# Fitting a Minibinder to a Bacteroidota Endonuclease Domain Protein

Let us begin with a lysine. It sat on a loop of our target, an endonuclease domain-containing protein from Bacteroidota, and the starting design, a 73-residue minibinder, surrounded it with acidic side chains and a leucine. Every structure and binding effect I describe was computed, and none was measured.

The target, possibly a single domain of the protein: MGENEYLGMHAGAKPELFRFAEKLRANMTEAEQMLWEFLRLKPEGFKFRRQHPFGRYILDFYCHRAKLAIEIDGKYHELPEQKKLDGIRTNDLVSSGIQEIRFTNGDVINQFEEVKIVILSHLA

The starting binder: QKTRKEKKKAVKEAYKEYKAAAKKAKREGKIDKKEIDRLEKKFDEALKEVEGIDPEFVAYMIDEEEKILELLQ

The predicted pose of the binder on its target:
């Protein structure tokens, strides 16, 4: 197991990334707000953090106890070039011991009960 | 408006209260959920005020909070 890249919850994220994350928290999308209203209640006792700096990334939602990152993708994430970048991000997170699940904005807004079921299945 | 030093002090004080309550709950085998939730919220709110000011301190305090969460598991 890689020791130094897994020491803190932020994997050496630099100060400017924290400042950017603060701006994102102040300007959450509708889907992010809906999901946060569920996650902030600590489902199954698991505490989530939002817009969490990690390495060179900002994770939309992160639970350290579960090593689970949850991403809400905008419509541009369905473009082929964006899917390649998402794959690189996923591989980086996996190498750090973090599993990642992804939802579209439509998934969260229109299929929220199914989104909750998937999230809960990853917390056990 | 609080200074940078005062904001960090508020985080440390909230942390001490939160940790003390978590240690008490572990010793007694019983969690006062209302008090724990109040203290967690107080700590989280204090931490938000320092977020953009001192990210290394924020990262450290979040690591310390995870130790509290482990005590309460």
């Amino acid at each position: 197991m890689g020791e130094n890249e897994y020491l803190g919850m932020h994997a050496g994220a630099k100060p400017e990334l924290f400042r950017f994350a603060e701006k994102l928290r102040a300007n959450m999308t509708e889907a992010e707000q809906m999901l946060w209203e569920f996650l902030r209640l600590k489902p199954e006792g698991f505490k989530f953090r939002r817009q969490h700096p990690f390495g060179r990334y900002i994770l939309d939602f992160y639970c350290h106890r579960a090593k689970l990152a949850i991403e809400i993708d905008g419509k541009y994430h369905e473009l082929p070039e964006q899917k390649k970048l998402d794959g690189i991000r996923t591989n980086d997170l996996v190498s750090s011991g973090i599993q990642e699940i992804r939802f579209t904005n439509g998934d969260v807004i229109n299929q929220f009960e199914e989104v909750k079921i998937v999230i809960l299945s990853h917390l056990a | 408006q609080k200074t940078r030093k005062e904001k960090k002090k508020a985080v440390k004080e909230a942390y001490k209260e939160y940790k003390a309550a978590a240690k008490k709950a572990k010793r007694e085998g019983k969690i006062d959920k209302k008090e724990i939730d109040r203290l967690e919220k107080k700590f989280d709110e204090a931490l938000k005020e320092v977020e953009g000011i001192d990210p290394e301190f924020v990262a450290y305090m979040i690591d310390e909070e995870e130790k509290i969460l482990e005590l309460l598991q």

That lysine was the target's K47. The site also offered the basic side chains of R25, K42, R49 and R65, and the less polar surfaces of M9, P15 and F18. The binder faced them mainly with its second and third helices. Each mutant was made from the running best, initially the starting design, and compared with it.

## 1. I62M

The first mutant put methionine in place of I62, which lay on the binder's third helix against the target's M9, H10 and R49. By prediction, I62M was likely a large improvement, and it became the running best.

Methionine touched those same residues, so its partners alone did not explain the gain. Perhaps a longer, unbranched side chain settled among them more comfortably.

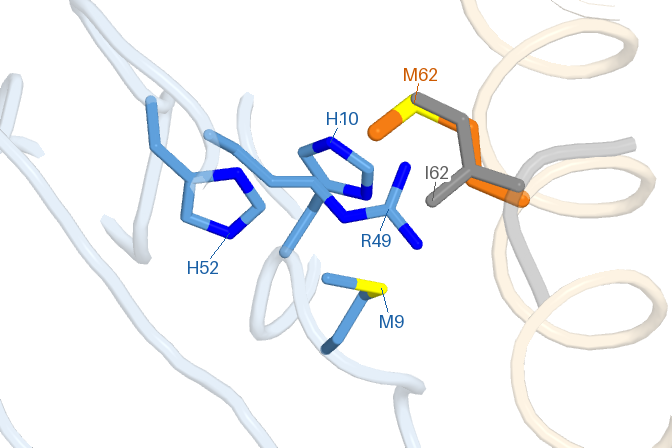
I62M beside the target's M9, H10, R49 and H52, with the old side chain gray, the new one orange and target residues blue. Throughout, dashed lines are the polar contacts of just the one model drawn; the text follows the consensus of the predictions, so the two can differ.

## 2. L69A

Farther along that helix, L69 rested against the target's K47, and here it became alanine. The L69A replacement sharply reduced predicted affinity for the target.

Alanine made no lasting contact, and a new hydrogen bond from the binder's Q73 to the target's R65 did not compensate. Remember that lysine has a long hydrocarbon stem, which leucine probably helped to cover.

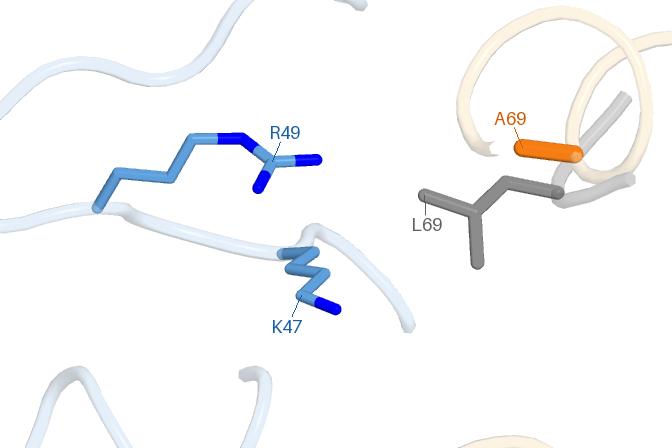
L69A with the target's K47 and R49.

## 3. E51L

On the binder's second helix, E51 formed a salt bridge with the target's R25 but also touched its similarly charged E22. This mutant put leucine there. Modelled binding after E51L: much reduced.

Leucine leaned on the target's F18 instead. Apparently the bridge to R25 was worth more than a hydrophobic contact and relief from repulsion together.

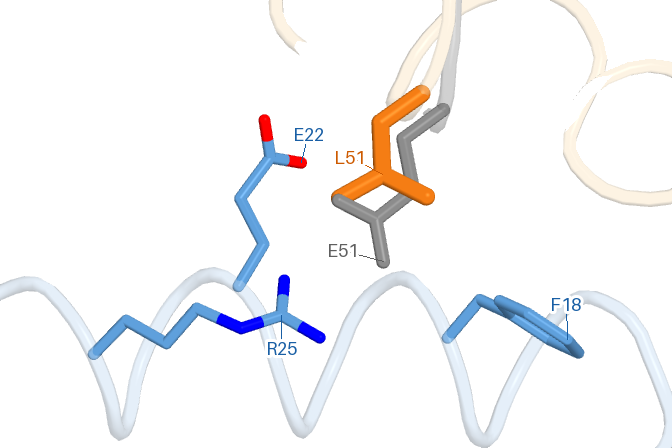
E51L with the target's F18, E22 and R25.

## 4. L69S

Back on the third helix, serine replaced the leucine lying against the target's K47. Built from the running best, the L69S mutant was predicted to be by far the weaker binder.

It could not be placed reliably on the target, so I have no contacts to describe. A small polar side chain presumably could not supply leucine's packing.

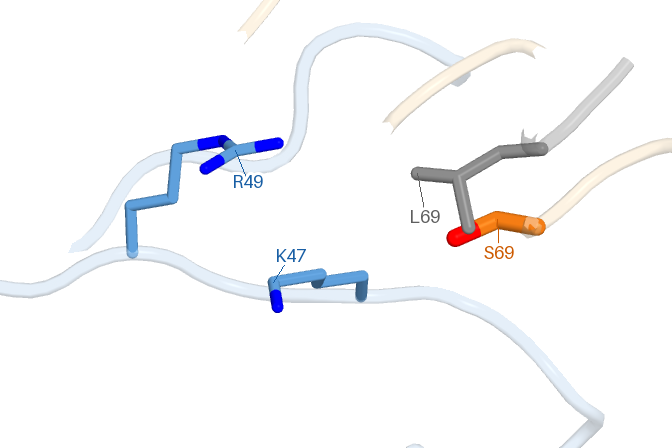
L69S with the target's K47 and R49.

## 5. E66D

The binder's E66, also on the third helix, paired with the target's R49 and lay against M9 and H64. Aspartate kept the charge on a side chain one carbon shorter. One would have expected the E66D mutant, compared with the running best, to bind much more weakly.

D66 touched the target's R65 instead, and the binder shifted. Its D44, V58 and D63 picked up the target's R49, H10 and H64, respectively, while its D37, P55 and A59 let go of K42, P15 and H10. Glutamate's reach seemed to help hold the original arrangement.

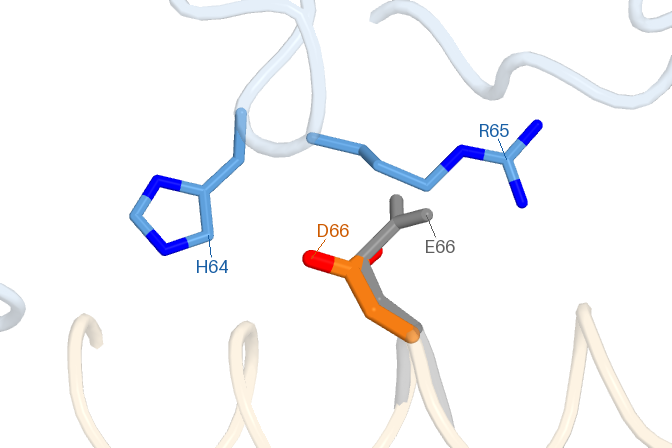
E66D with the target's H64 and R65, the old binder laid onto the new pose.

## 6. A59E

A59, on the binder's third helix, nestled against the target's H10 and F18, and this mutant made it glutamate. In the predictions, A59E was likely a major setback.

Glutamate kept H10 but lost F18, and the binder moved. Its E65 gained packing against the target's K47 and its E51 drew away from E22, but the running best's hydrogen bond from D63 to the target's M9 backbone disappeared. A long, charged side chain probably fitted poorly here.

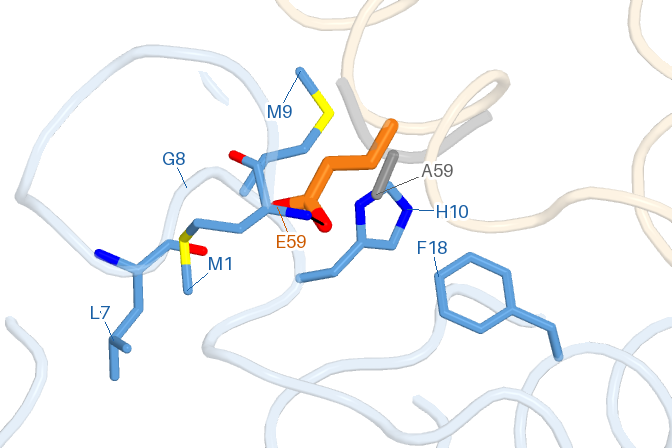
A59E with target residues including G8, M9, H10 and F18.

## 7. E65D

The binder's E65 reached from the third helix to form salt bridges with the target's K47 and R49. Here it was shortened to aspartate. The E65D replacement greatly reduced computed affinity.

The bridges survived, although the binder's D63 lost its hydrogen bond to the target's M9 backbone. Keeping them with a shorter side chain may have strained the fit, but the contacts did not fully explain so large a drop.

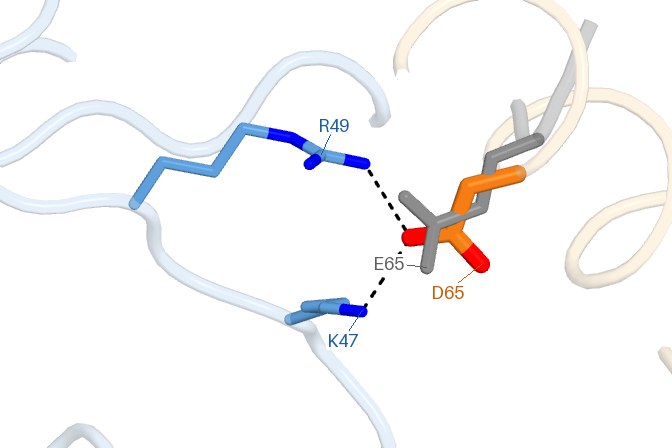
E65D with the target's K47 and R49.

## 8. D44W

From the binder's second helix, D44 made its own salt bridge to the target's K47. This mutant exchanged it for tryptophan. Predicted binding after D44W: steeply reduced.

No trustworthy arrangement of the complex emerged. The missing charge, the bulky ring, or both could have been responsible.

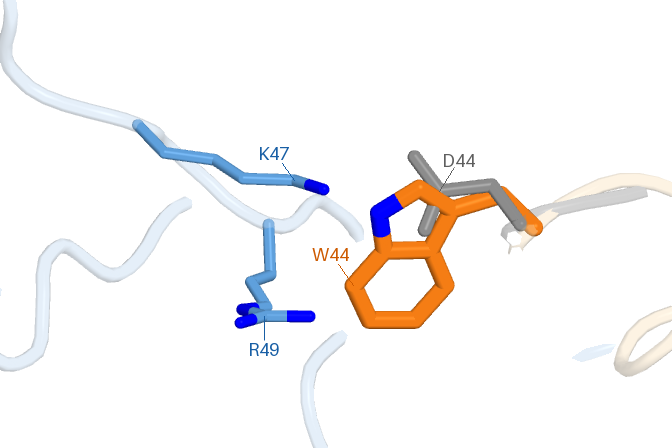
D44W laid onto the earlier design's pose, with the target's K47 and R49.

## 9. A59L

Leucine next took the place of the binder's A59, against the rings of the target's H10 and F18. The A59L mutant was built from the running best, and it was computed to be much the weaker binder.

Leucine kept those partners, but its neighbors paid. The binder's P55 lost the target's P15, M62 lost H10, and D63 lost the M9 backbone. The extra bulk plausibly propped the helix away from the surface.

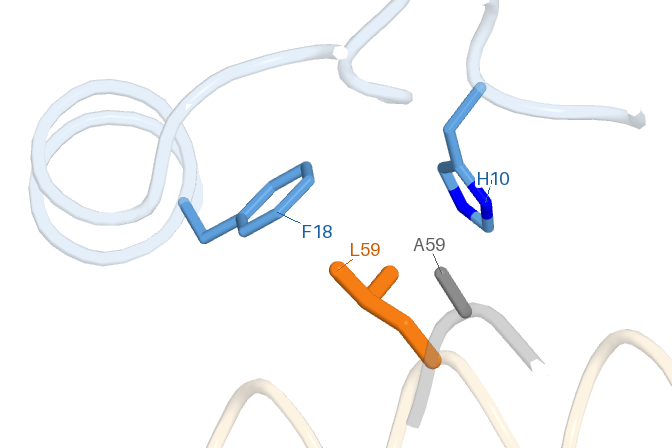
A59L with the target's H10 and F18.

## 10. E51F

Here phenylalanine replaced the binder's E51, which bridged to the target's R25 while lying against E22. One would have expected the E51F mutant to bind far more weakly than the running best.

Its position on the target was uncertain. As with leucine, the likely cost was leaving R25 without its acidic partner.

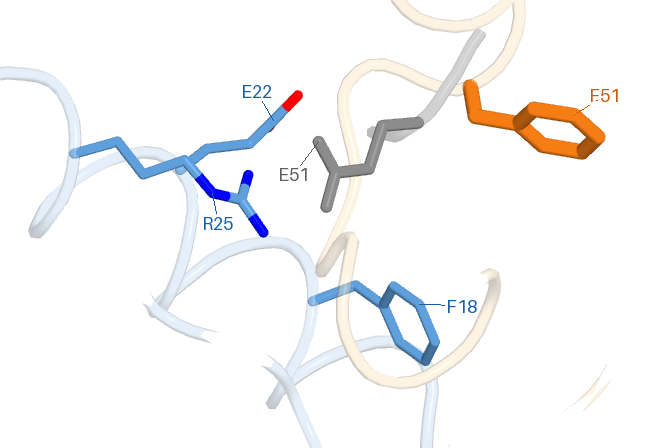
E51F laid onto the earlier design's pose, with the target's F18, E22 and R25.

## 11. A59T

This mutant changed the binder's A59, in contact with the target's H10 and F18, to threonine. As modelled, A59T was likely an improvement, and it joined I62M in the running best.

Threonine gave up F18, but touched the target's G8 and hydrogen-bonded to H10. The binder's D63 gained packing and a hydrogen bond with the target's Y6, and its E65 settled against K47. Unlike glutamate or leucine, threonine seemed compact enough to fit, while offering the histidine a hydroxyl.

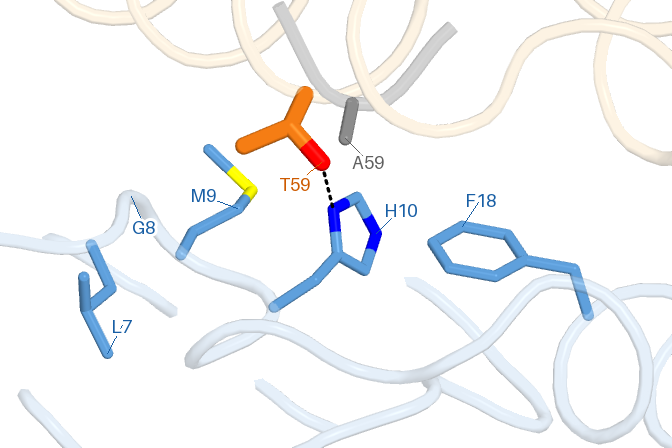
A59T with the target's L7, G8, M9, H10 and F18.

## 12. E66A

Alanine then replaced the binder's E66, partner to the target's R49, M9 and H64. The E66A replacement reduced predicted affinity for the target.

Alanine only grazed M9 and H64 and could form no salt bridge. Those losses apparently outweighed a new hydrogen bond between the binder's Q73 and the target's R65.

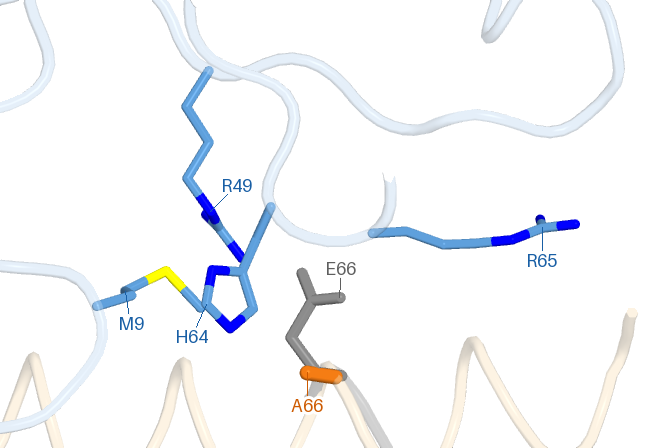
E66A with the target's M9, R49, H64 and R65.

## 13. E65R

The binder's E65 now lay against the target's K47 while bridging to it and to R49. This mutant made it arginine. Computed binding after E65R: severely reduced.

The prediction gave no dependable placement. A positive charge facing lysine and arginine would presumably have turned attraction into repulsion.

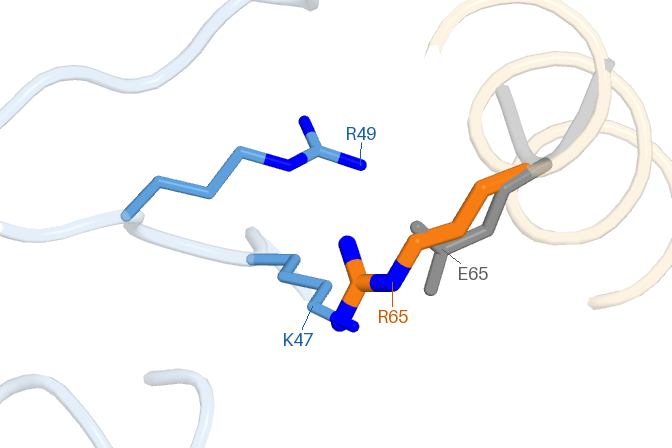
E65R laid onto the earlier design's pose, with the target's K47 and R49.

## 14. E40Q

On the binder's second helix, E40 lay along the target's K42 and K47 and formed salt bridges with them. The E40Q mutant, built from the running best, swapped that acid for an amide. It was predicted to be the weaker binder by a wide margin.

Glutamine hydrogen-bonded to K42 and still touched K47, but the bridges were gone. Because the shape hardly changed, charge was probably what mattered.

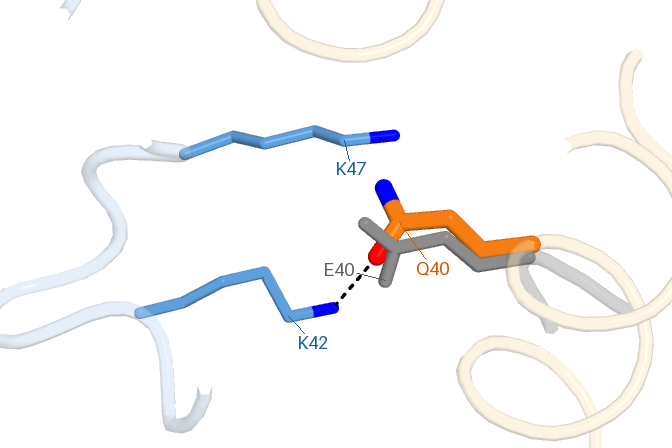
E40Q with the target's K42 and K47.

## 15. D44N

One turn along, asparagine replaced the binder's D44, the aspartate paired with the target's K47. One would have expected the D44N mutant to bind more weakly than the running best.

Asparagine merely brushed K47. The binder's D37 also lost its bridge to the target's K42, and its E40 lost packing against K42 and K47. The charge at position 44 may have steadied this whole stretch of the interface.

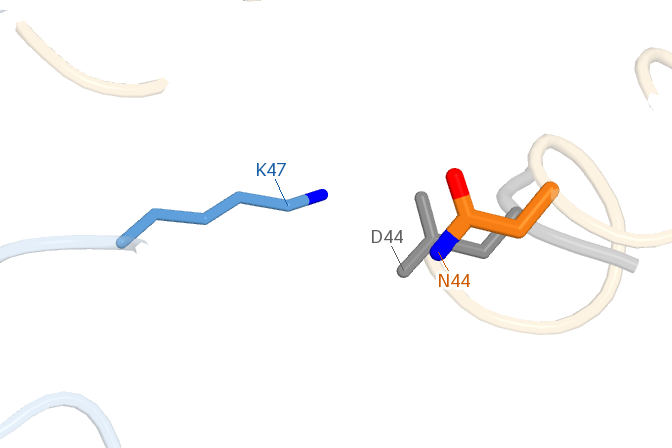
D44N with the target's K47.

## 16. L69N

The binder's L69, resting on the target's K47, became asparagine, which is similar in size but polar. By computation, L69N was likely a serious setback.

Asparagine made only glancing contact with the target's K47, R49 and R65. Taken with alanine and serine, this suggested that the position needed both bulk and hydrophobic character.

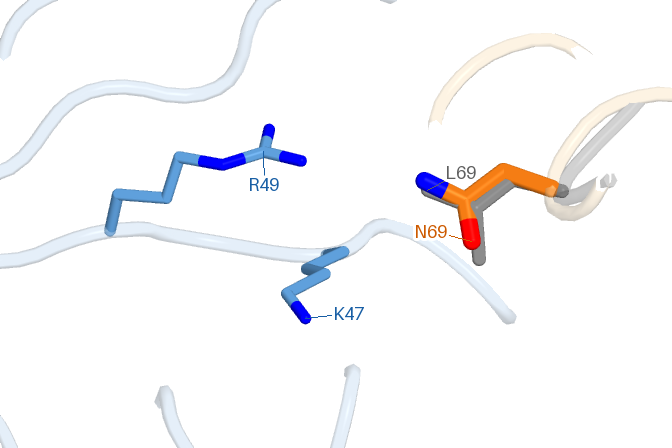
L69N with the target's K47 and R49.

## 17. E66S

Serine took over from the binder's E66, which bridged to the target's R49 and touched M9 and H64. The E66S replacement strongly reduced modelled affinity.

Serine scarcely reached M9 and H64. Like aspartate and alanine, it lost the R49 bridge, probably their shared problem. The contacts did not clearly explain why alanine had cost less.

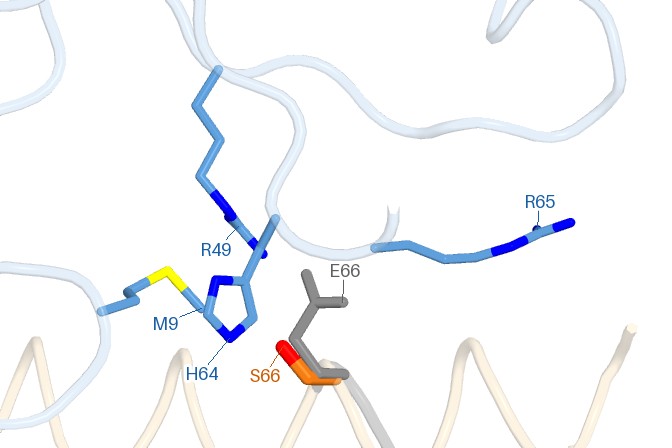
E66S with the target's M9, R49, H64 and R65.

## 18. P55V

Early in the binder's third helix, P55 sat against the target's P15 and F18. The P55V mutant, built from the running best, put valine there. It was predicted to be neither appreciably stronger nor weaker, and proline stayed.

Valine touched the same residues, which suggested that either compact nonpolar side chain could serve.

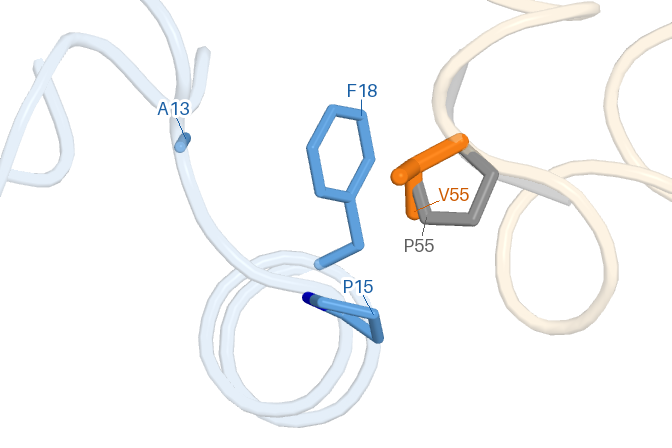
P55V with the target's A13, P15 and F18.

## What this target wanted

The best design overall carried I62M and A59T. It was predicted to bind far better than the start, with a confidently modelled interface.

Its sequence: QKTRKEKKKAVKEAYKEYKAAAKKAKREGKIDKKEIDRLEKKFDEALKEVEGIDPEFVTYMMDEEEKILELLQ

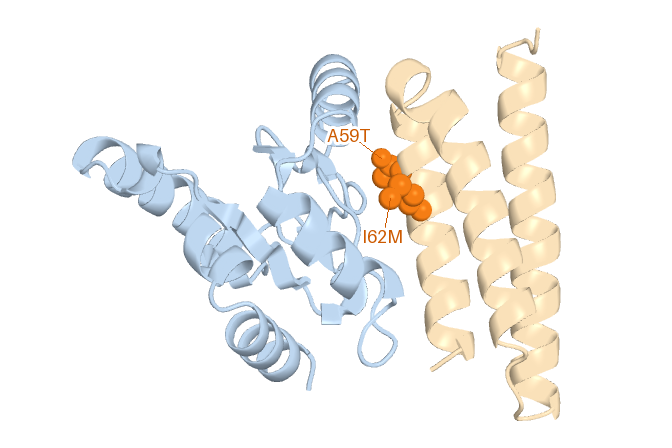
The final complex, with the target pale blue, the binder pale orange and the side chains from I62M and A59T as orange spheres.

So what should you take away? The predictions favored acids facing the target's basic residues: the binder's E40 at K42 and K47, D44 at K47, E51 at R25, E65 at K47 and R49, and E66 at R49. Length counted as well as charge, with glutamate preferred over aspartate at positions 65 and 66.

Among those charges, they favored well-sized packing. That meant methionine at binder position 62 against the target's M9, H10 and R49, leucine at 69 against K47, and a small hydrogen-bonding threonine at 59 beside G8 and H10. Binder position 55 accepted proline or valine.

The predictions argued against neutralizing or reversing those acids, trading them for hydrophobic bulk, making position 69 small or polar, and crowding position 59. They also favored keeping the binder's D63 on the target's M9 backbone, a bond lost in several poorer mutants. When you judge a replacement, look at its neighbors too.